Biochemist: The target is a replication-relaxation family protein from Bacillota, possibly a single domain of it: MVYRFRFCLSRHILFLASFSGNRACDRRLKILVDHGYLKRKKILYGIPYLYYLSTSGMRFIHVKAKEENIRIDQIHHDIALLDSLPLLIEKYHFSLSSMTTERELHIEDGFGVRKHHPDLVFQNDNESYAIEIELNLKTKSRLFKNIEDNYLHYDHQIWVVPLAQIKIQNILKESLEKYDNIEVVLLESFMS

The starting binder is a nanobody: DVQLVESGGGLVQPGGSLRLSCAASGRTSSIRAMGWFRQAPGKEREFIGAIAVSDGRTYYALSEKGRFTISRDNSKNTLYLQMNSLRPEDTAVYYCAAVADDRSRNSDVLYWGQGTLVTVSS

In silico complex, binder last:
């Protein structure tokens, strides 16, 4: 499961692997790190260790991908995606087995080509869903292009946005007049 | 629908304290989170902080660390903003916001109160 994401925190692994408690999860993680299947890294103050597969771990699960560098500018985005996952599963009734991550979607891209893909996709009742975590507005035109791309490729597009990001919320609300498959969920509603 | 009514605004001297209240009514069981914003004349509306209904966890804008405290009544109908060590630059209309489910679709809806004026002047 860790391979499907660039990294995980221990609390994400606790959920994804259905551990009974933090101590059991932490003990298992230490064993995997000590045996060289996982690596861990502390990049930012106030953020726990980031766990990711080593080259040996990838070979053990028969994955031929290269280790991906953890980009500092994406740490908060990827944490927000993983933190939202338990409640998104509950709200939209999908499963870890029925979803496809952005990383898995990029496998189909050509060498050196990076097309836009949603952060997560899943199928439910023969309809396709795209999930986007949008923490900050880069440009209005980039956001609009991504909304249009998602409309063309998916039956539903779910945008997870912080309460503080009023400009993003307004763009999404205005876009509903043209693209009727937009659903907006505020990040703070997922806090449990 | 959800209605929000702010109260507790007024004139306060610099260094003073003020406690704002926001009473929620209507479909209050649909509320997932509540928060405070403010808008000074000629400026954009600025996020202060929010509280999640499910576990009571609070979140603050980085700029407001330490002077303002958000809390919610155990009855879950009233949001508070405690403001300490007030400065003239805190003069603004303060708005309550609530995040709630939309009856007709799976999107969240943001409800706003009418605002309460806080003036900090020497």

With each chain numbered sequentially, how does it sit?

Structural biologist: Its CDR3 loop runs along the target strand around Val184, while CDR1 and CDR2 meet target Glu188, Ser189 and Met191. Framework aromatics cover target Leu163, Ala164 and Ile166, and binder Glu44 forms a salt bridge with target Lys167. All the structures and outcomes we discuss are computed predictions, untested by experiment.

Biochemist: The best design so far is always our reference. What is predicted for Y59F, D101E, N106R and D108F together?

Structural biologist: Binder Tyr59 touches target Met191, Asp101 grazes target Lys91, and Asn106 meets target Tyr92. Binder Asp108 hydrogen-bonds to target Val184, Leu186 and Ser189. The word is improvement, so this candidate becomes the reference.

The pose shifts. Binder Phe108 lies against target Gln169, Lys173 and Val184 through Leu186. Arg106 takes over the backbone pairing with target Val184 and bonds to the backbones of target Asp180 and Ile182. Phe59 meets target Glu188, and binder Glu101 has no lasting partner. The new CDR3 contacts probably matter, but the substitutions are not separated here.

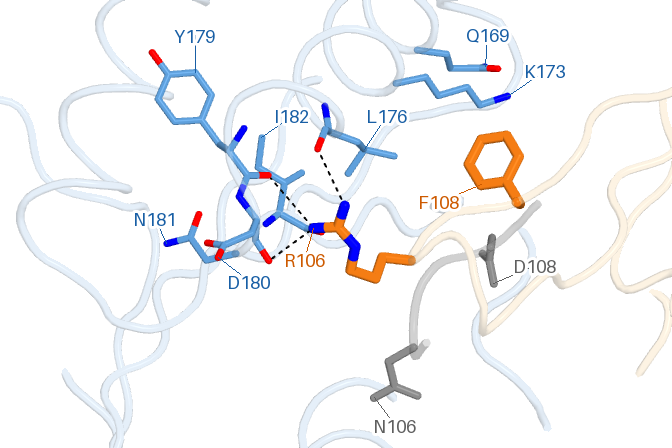
D108F and N106R near target Gln169, Lys173 and Asp180, with old side chains gray, new ones orange and target residues blue. In every panel, a dashed line is a polar contact in that particular model; the text goes by what most predictions agree on, which may be fewer bonds.

Biochemist: If the binder carried L110I, would binding get stronger?

Structural biologist: Leu110, in CDR3, rests on target Leu163. No, predicted binding stays about the same, and the reference stands. Isoleucine keeps that hydrophobic contact. Gains elsewhere, including a bond from binder Arg57 to the target Met191 backbone, bring no evident benefit.

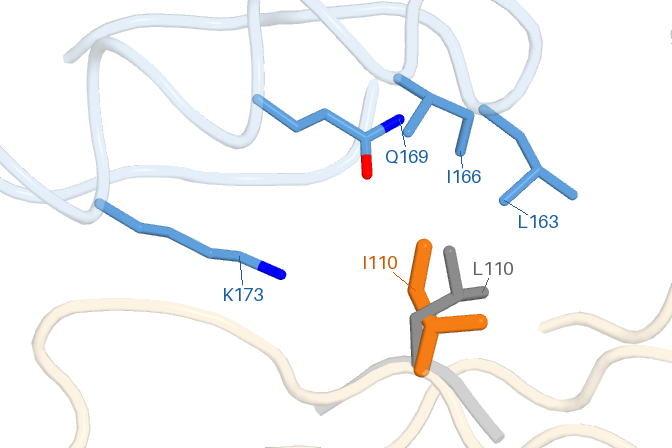
L110I beside target Leu163 and Ile166.

Biochemist: How does R106N affect recognition of the target?

Structural biologist: Binder Arg106 bonds to the target backbone at Asp180, Ile182 and Val184. Predicted recognition suffers, so arginine stays. Asparagine retains the pairing with target Val184 and contact with Glu183, but loses the other bonds, probably because it is too short to reach.

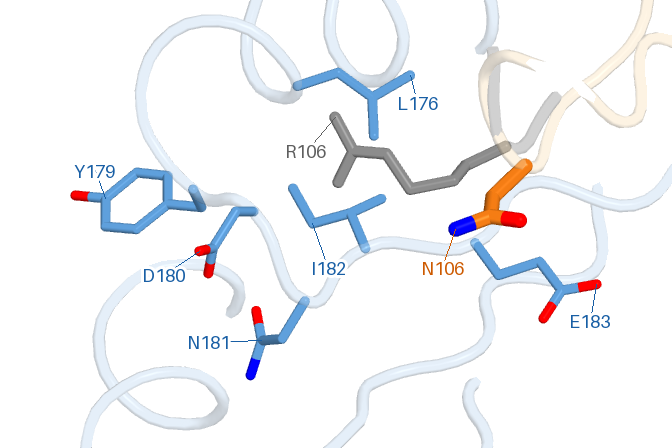
R106N beside target Asp180, Ile182 and Glu183.

Biochemist: Which way does affinity move with S54D, F59Y, R106K and F108S?

Structural biologist: In CDR2, Ser54 has no steady partner and Phe59 touches target Glu188, while binder Arg106 and Phe108 hold the strand. Predicted affinity moves sharply downward. No reliable pose emerges, so there are no contacts to read. Losing the large ring at 108 is one plausible cause among several.

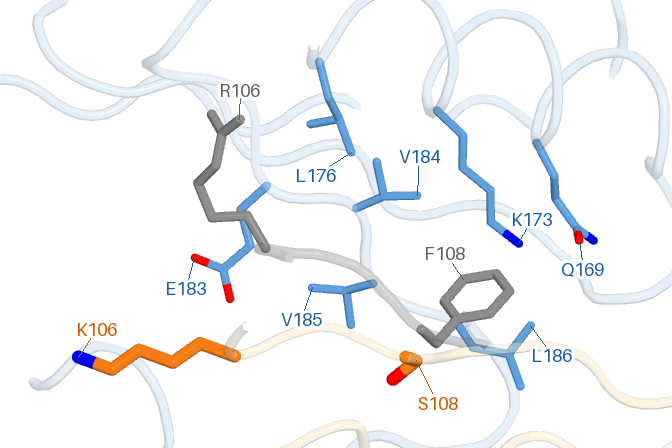
F108S and R106K laid onto the earlier pose, near target Lys173 and Val184.

Biochemist: Is the candidate with R32N and R57K predicted to be the better binder?

Structural biologist: Arg32 in CDR1 lies against target Ser189, and Arg57 in CDR2 just brushes target Met191. No, it is predicted to be far worse, and cannot be placed with confidence. Those modest contacts do not explain so large a loss.

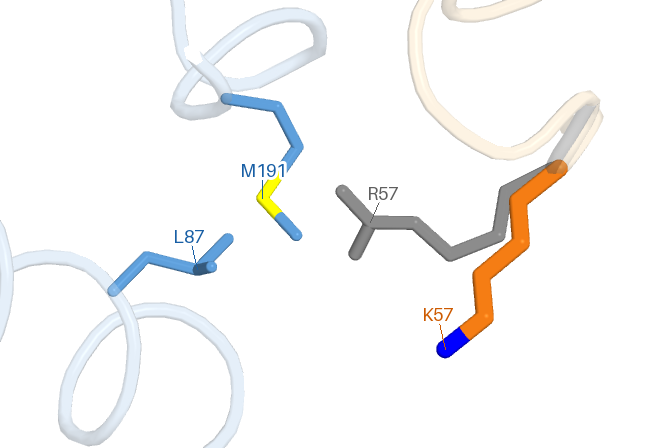
R57K laid onto the earlier pose, near target Leu87 and Met191.

Biochemist: Would V109T be preferred over the reference?

Structural biologist: Val109, in CDR3, makes no consistent target contact. No, neither is predicted to bind better, and valine stays. Threonine skims target Lys173, while binder Ser107 loses contact with target Val184. A similarly shaped side chain seems to matter little at this peripheral position.

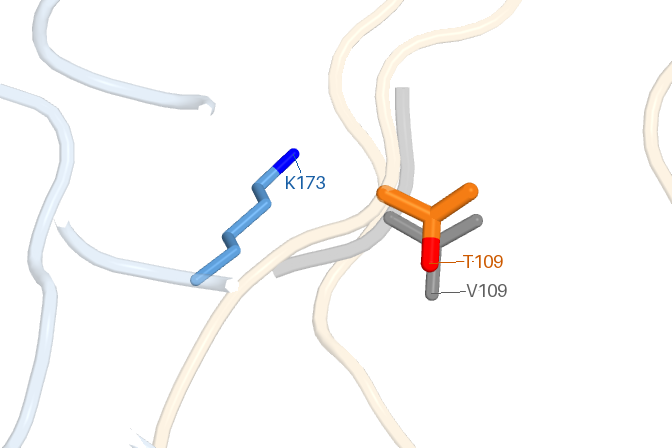
V109T beside target Lys173.

Biochemist: Give me a verdict on R103P with L110I.

Structural biologist: Arg103, in CDR3, has no stable partner, and Leu110 touches target Leu163. Improvement is the prediction, and both substitutions enter the reference.

Ile110 keeps that contact, and binder Pro103 makes no steady one. Binder Arg57 bonds to the target Met191 backbone, though near the like-charged target Arg11, and binder Val99 reaches target Leu163. Since L110I alone is neutral, proline appears to make the difference, alone or with isoleucine, perhaps by stiffening the loop.

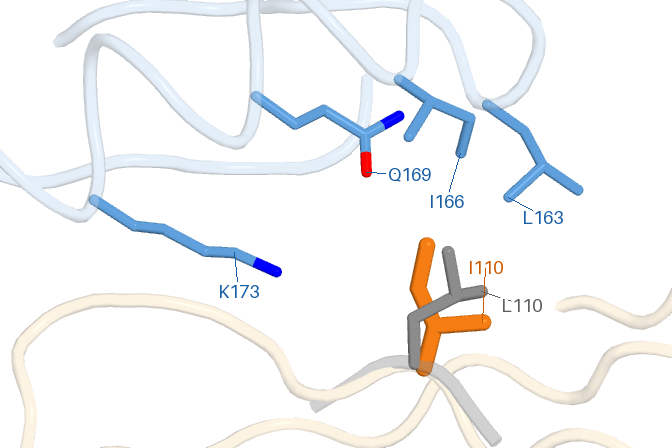
L110I among target Leu163, Ile166, Gln169 and Lys173.

Biochemist: Would R32Y make binding stronger?

Structural biologist: Binder Arg32 now only grazes target Ser189. Yes, binding is predicted to strengthen, and this becomes the reference. Tyr32 settles against target Leu186, a nonpolar surface that probably suits a ring better than a charge. Binder Arg57 also no longer sits close to target Arg11, which may help.

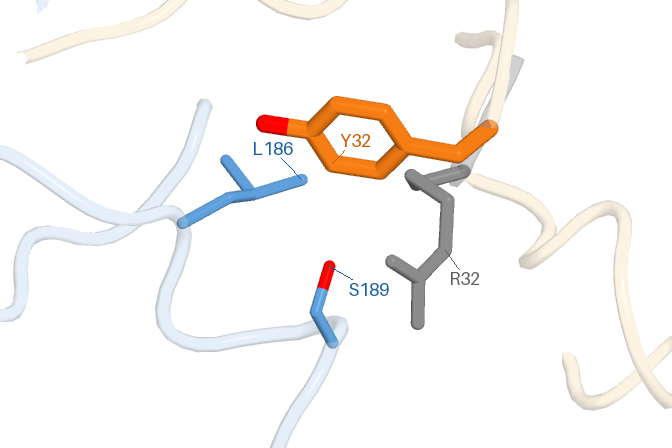
R32Y beside target Leu186 and Ser189.

Biochemist: Help me understand what R105K with R106K does to recognition.

Structural biologist: Arg105, in CDR3, brushes target Glu183. Binder Arg106 now bonds to the target backbone at Leu176, Tyr179 and Ile182, besides pairing with Val184. Predicted recognition is essentially the same, so the reference stays.

Lys105 touches target Leu176 and forms a salt bridge with target Glu177. Lys106 keeps the backbone pairing but loses the other bonds. The gain may offset the loss.

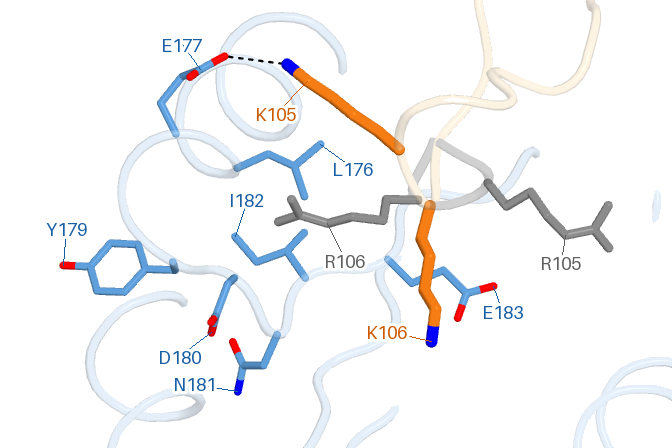
R105K and R106K near target Leu176, Glu177 and Glu183.

Biochemist: In which direction does F108D take affinity?

Structural biologist: Binder Phe108 sits between the target helix, at Gln169 and Lys173, and the strand from Val184 to Leu186. Computed affinity falls steeply, with no dependable pose. Aspartate probably leaves that space unfilled and brings a charge that is costly to bury. It is the starting residue, but the present arrangement seems to depend on the ring.

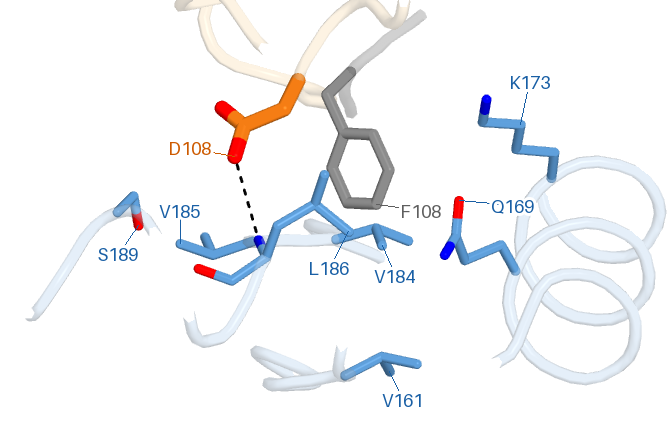
F108D among target Gln169, Lys173, Val184 and Leu186.

Biochemist: Does Y32N with I110L give a better predicted binder?

Structural biologist: Binder Tyr32 covers target Leu186, and Ile110 meets target Leu163. No, it is predicted to be worse. Both replacements make only glancing contact, and a new salt bridge from binder Glu101 to target Lys91 does not compensate. Because leucine and isoleucine look comparable earlier, I suspect the lost tyrosine, though it is not isolated.

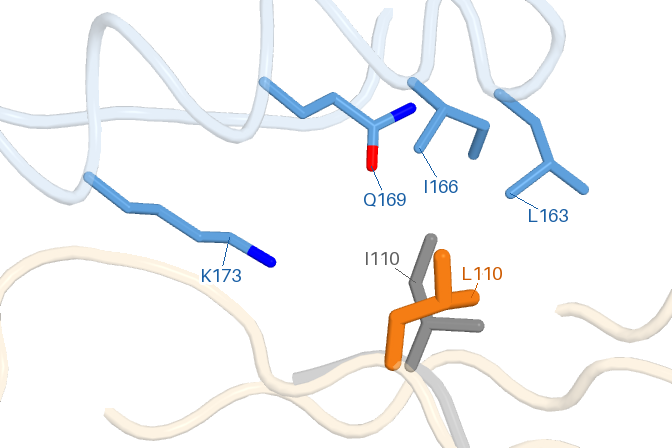
I110L beside target Leu163 and Ile166.

Biochemist: Would a candidate with R57I, R105K, R106W and S107Q be preferred?

Structural biologist: Binder Arg57 and Arg106 bond to the target backbone, Arg105 grazes target Glu183, and Ser107 rests against target Val184. No, the reference is expected to bind far better. The candidate's placement is uncertain. Lost arginine bonds or crowding along the strand could each contribute.

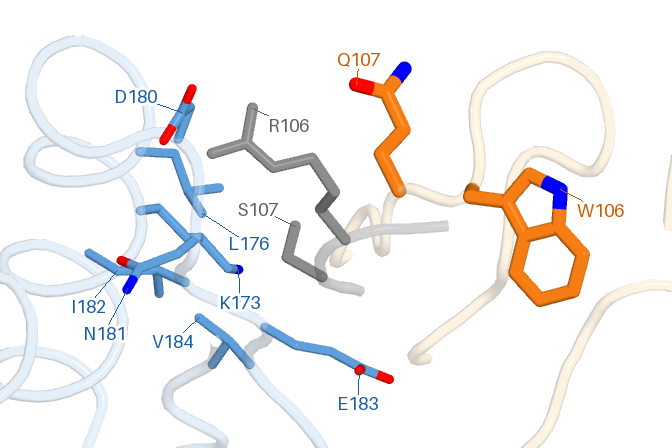
R106W and S107Q laid onto the earlier pose, near target Leu176, Ile182 and Val184.

Biochemist: Sum up R106N with F108D.

Structural biologist: Binder Arg106 and Phe108 together grip the target strand and neighboring helix. Decline is the prediction, a large one, and no trustworthy pose emerges. Each reversal is unfavorable alone, and restoring both starting residues together brings no rescue.

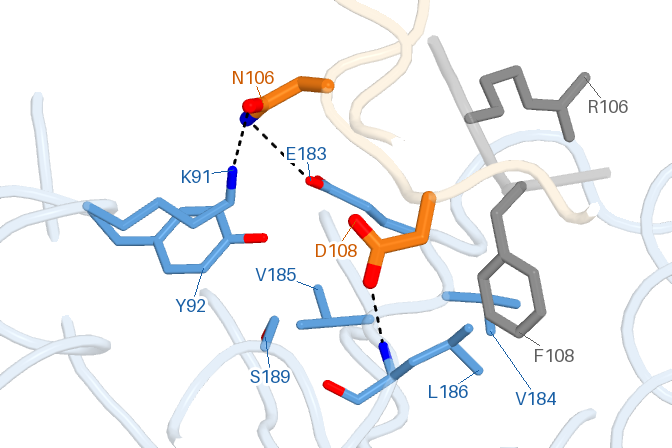
R106N and F108D near target Lys91, Tyr92, Val184 and Ser189.

Biochemist: With Y32S and F108E, would binding strengthen?

Structural biologist: Binder Tyr32 and Phe108 both touch target Leu186. No, it is predicted to weaken greatly, leaving the pose unresolved. Replacing both rings with polar groups probably removes much of the hydrophobic contact there.

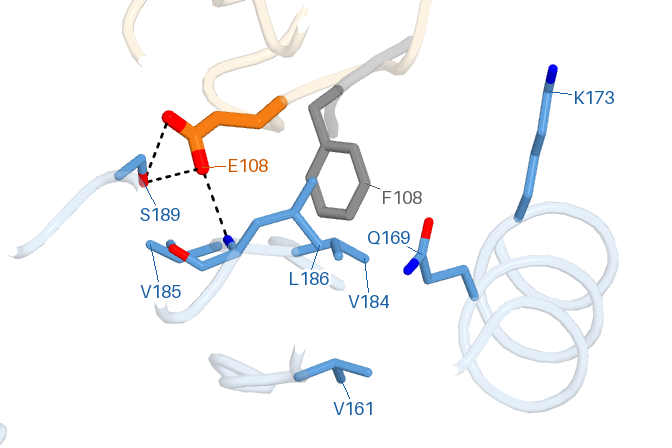
F108E among target Gln169, Lys173 and Leu186.

Biochemist: I wonder how Y32T, F59Y, R106G and F108D affect recognition.

Structural biologist: Binder Tyr32 touches target Leu186, Phe59 meets target Glu188 and Met191, and binder Arg106 and Phe108 hold the strand. Modelled recognition suffers badly.

The pose shifts, with Asp108 pairing with target Val184 as in the starting design. Gly106 bonds through its backbone to target Lys91, Thr32 meets target Ser189, and Tyr59 keeps the same partners. Binder Arg57 loses its bond to target Met191. The new polar contacts apparently cannot replace the lost rings and arginine bonds.

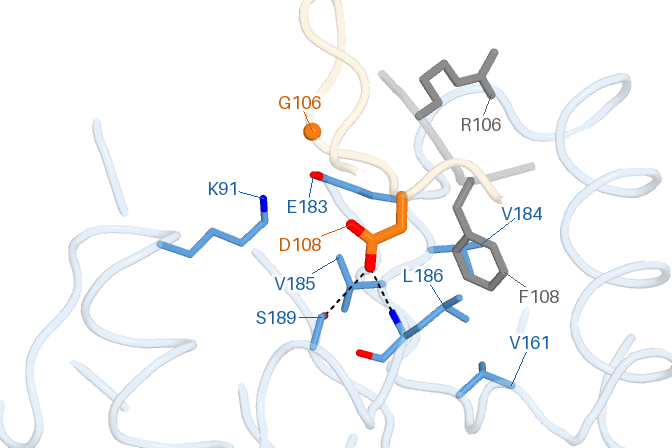
F108D and R106G near target Lys91, Val184 and Ser189.

Biochemist: Where does affinity go with A50W and R106Y?

Structural biologist: Ala50, in CDR2, only just reaches target Leu163, and binder Arg106 bonds to the target backbone around Tyr179. Predicted affinity goes far down, without a convincing pose. Tryptophan may be too bulky, and tyrosine cannot reproduce arginine's bonding, but their effects cannot be separated.

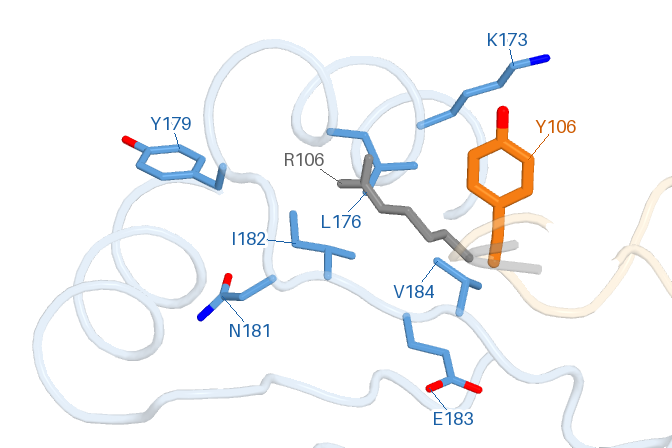
R106Y near target Leu176, Tyr179 and Ile182.

Biochemist: Is A50W with F108Q predicted to bind better?

Structural biologist: Binder Ala50 skims target Leu163, and binder Phe108 lies between helix and strand. No, it is predicted to be far worse, again with uncertain placement. Both candidates with Trp50 also lose an important CDR3 residue, so the tryptophan cannot be singled out.

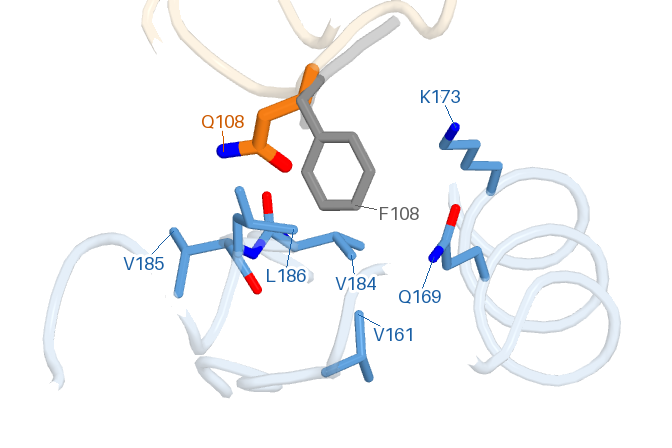
F108Q laid onto the earlier pose, near target Gln169, Lys173 and Val184.

Biochemist: Would Y32M, R57W, R106L and F108I be preferred over the reference?

Structural biologist: Binder Tyr32 and Phe108 share target Leu186, while both binder arginines bond to target backbone. No, the reference is predicted to bind far better, and the candidate has no well-defined pose. Hydrophobicity alone seems insufficient; shape and hydrogen bonding probably count too.

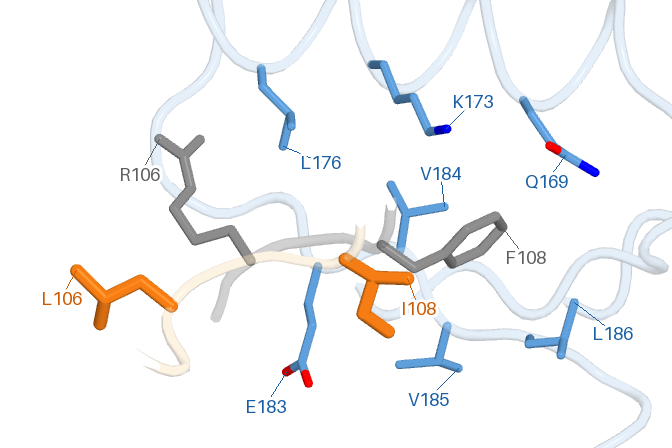
F108I and R106L laid onto the earlier pose, near target Lys173, Leu176 and Val184.

Biochemist: Which design is best overall?

Structural biologist: The one carrying R32Y, Y59F, D101E, R103P, N106R, D108F and L110I. It is predicted to bind far better than the start, with a confidently modelled interface: DVQLVESGGGLVQPGGSLRLSCAASGRTSSIYAMGWFRQAPGKEREFIGAIAVSDGRTFYALSEKGRFTISRDNSKNTLYLQMNSLRPEDTAVYYCAAVAEDPSRRSFVIYWGQGTLVTVSS

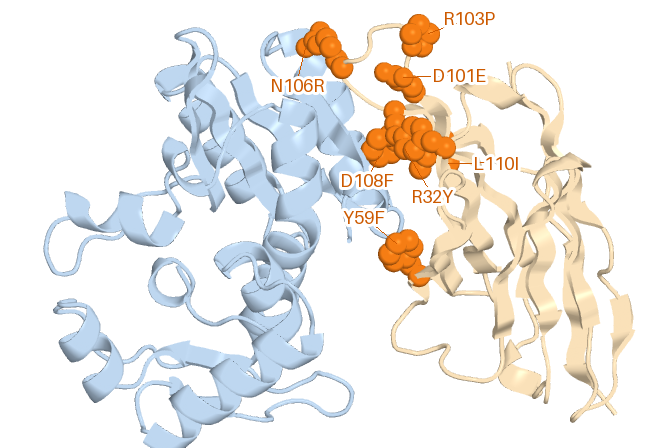
The final complex, with the target pale blue, the binder pale orange and side chains that differ from the start as orange spheres.

Biochemist: So what does this target want from a binder?

Structural biologist: The predictions favor a CDR3 that pairs with the target strand at Val184 and places phenylalanine at binder position 108, between that strand and the helix. At binder 106 they favor arginine, which reaches the target backbone around Tyr179, although lysine is tolerated alongside binder Lys105. They also favor binder Tyr32 against target Leu186, and binder Pro103, possibly for loop shape.

Around these, binder Phe37, Phe47, Val99, Ile110 and Trp112 cover the target's hydrophobic patch at Leu163 and Ile166. Binder Glu44 pairs with target Lys167, and binder Arg57 and Phe59 hold the region around target Met191, though their separate contributions are unknown.

The predictions argue most directly against aspartate at binder 108 and asparagine at 106. Other polar residues at 108, small polar residues at 32, replacements of Arg57 and tryptophan at 50 also look unfavorable, but appear only in combination with other substitutions.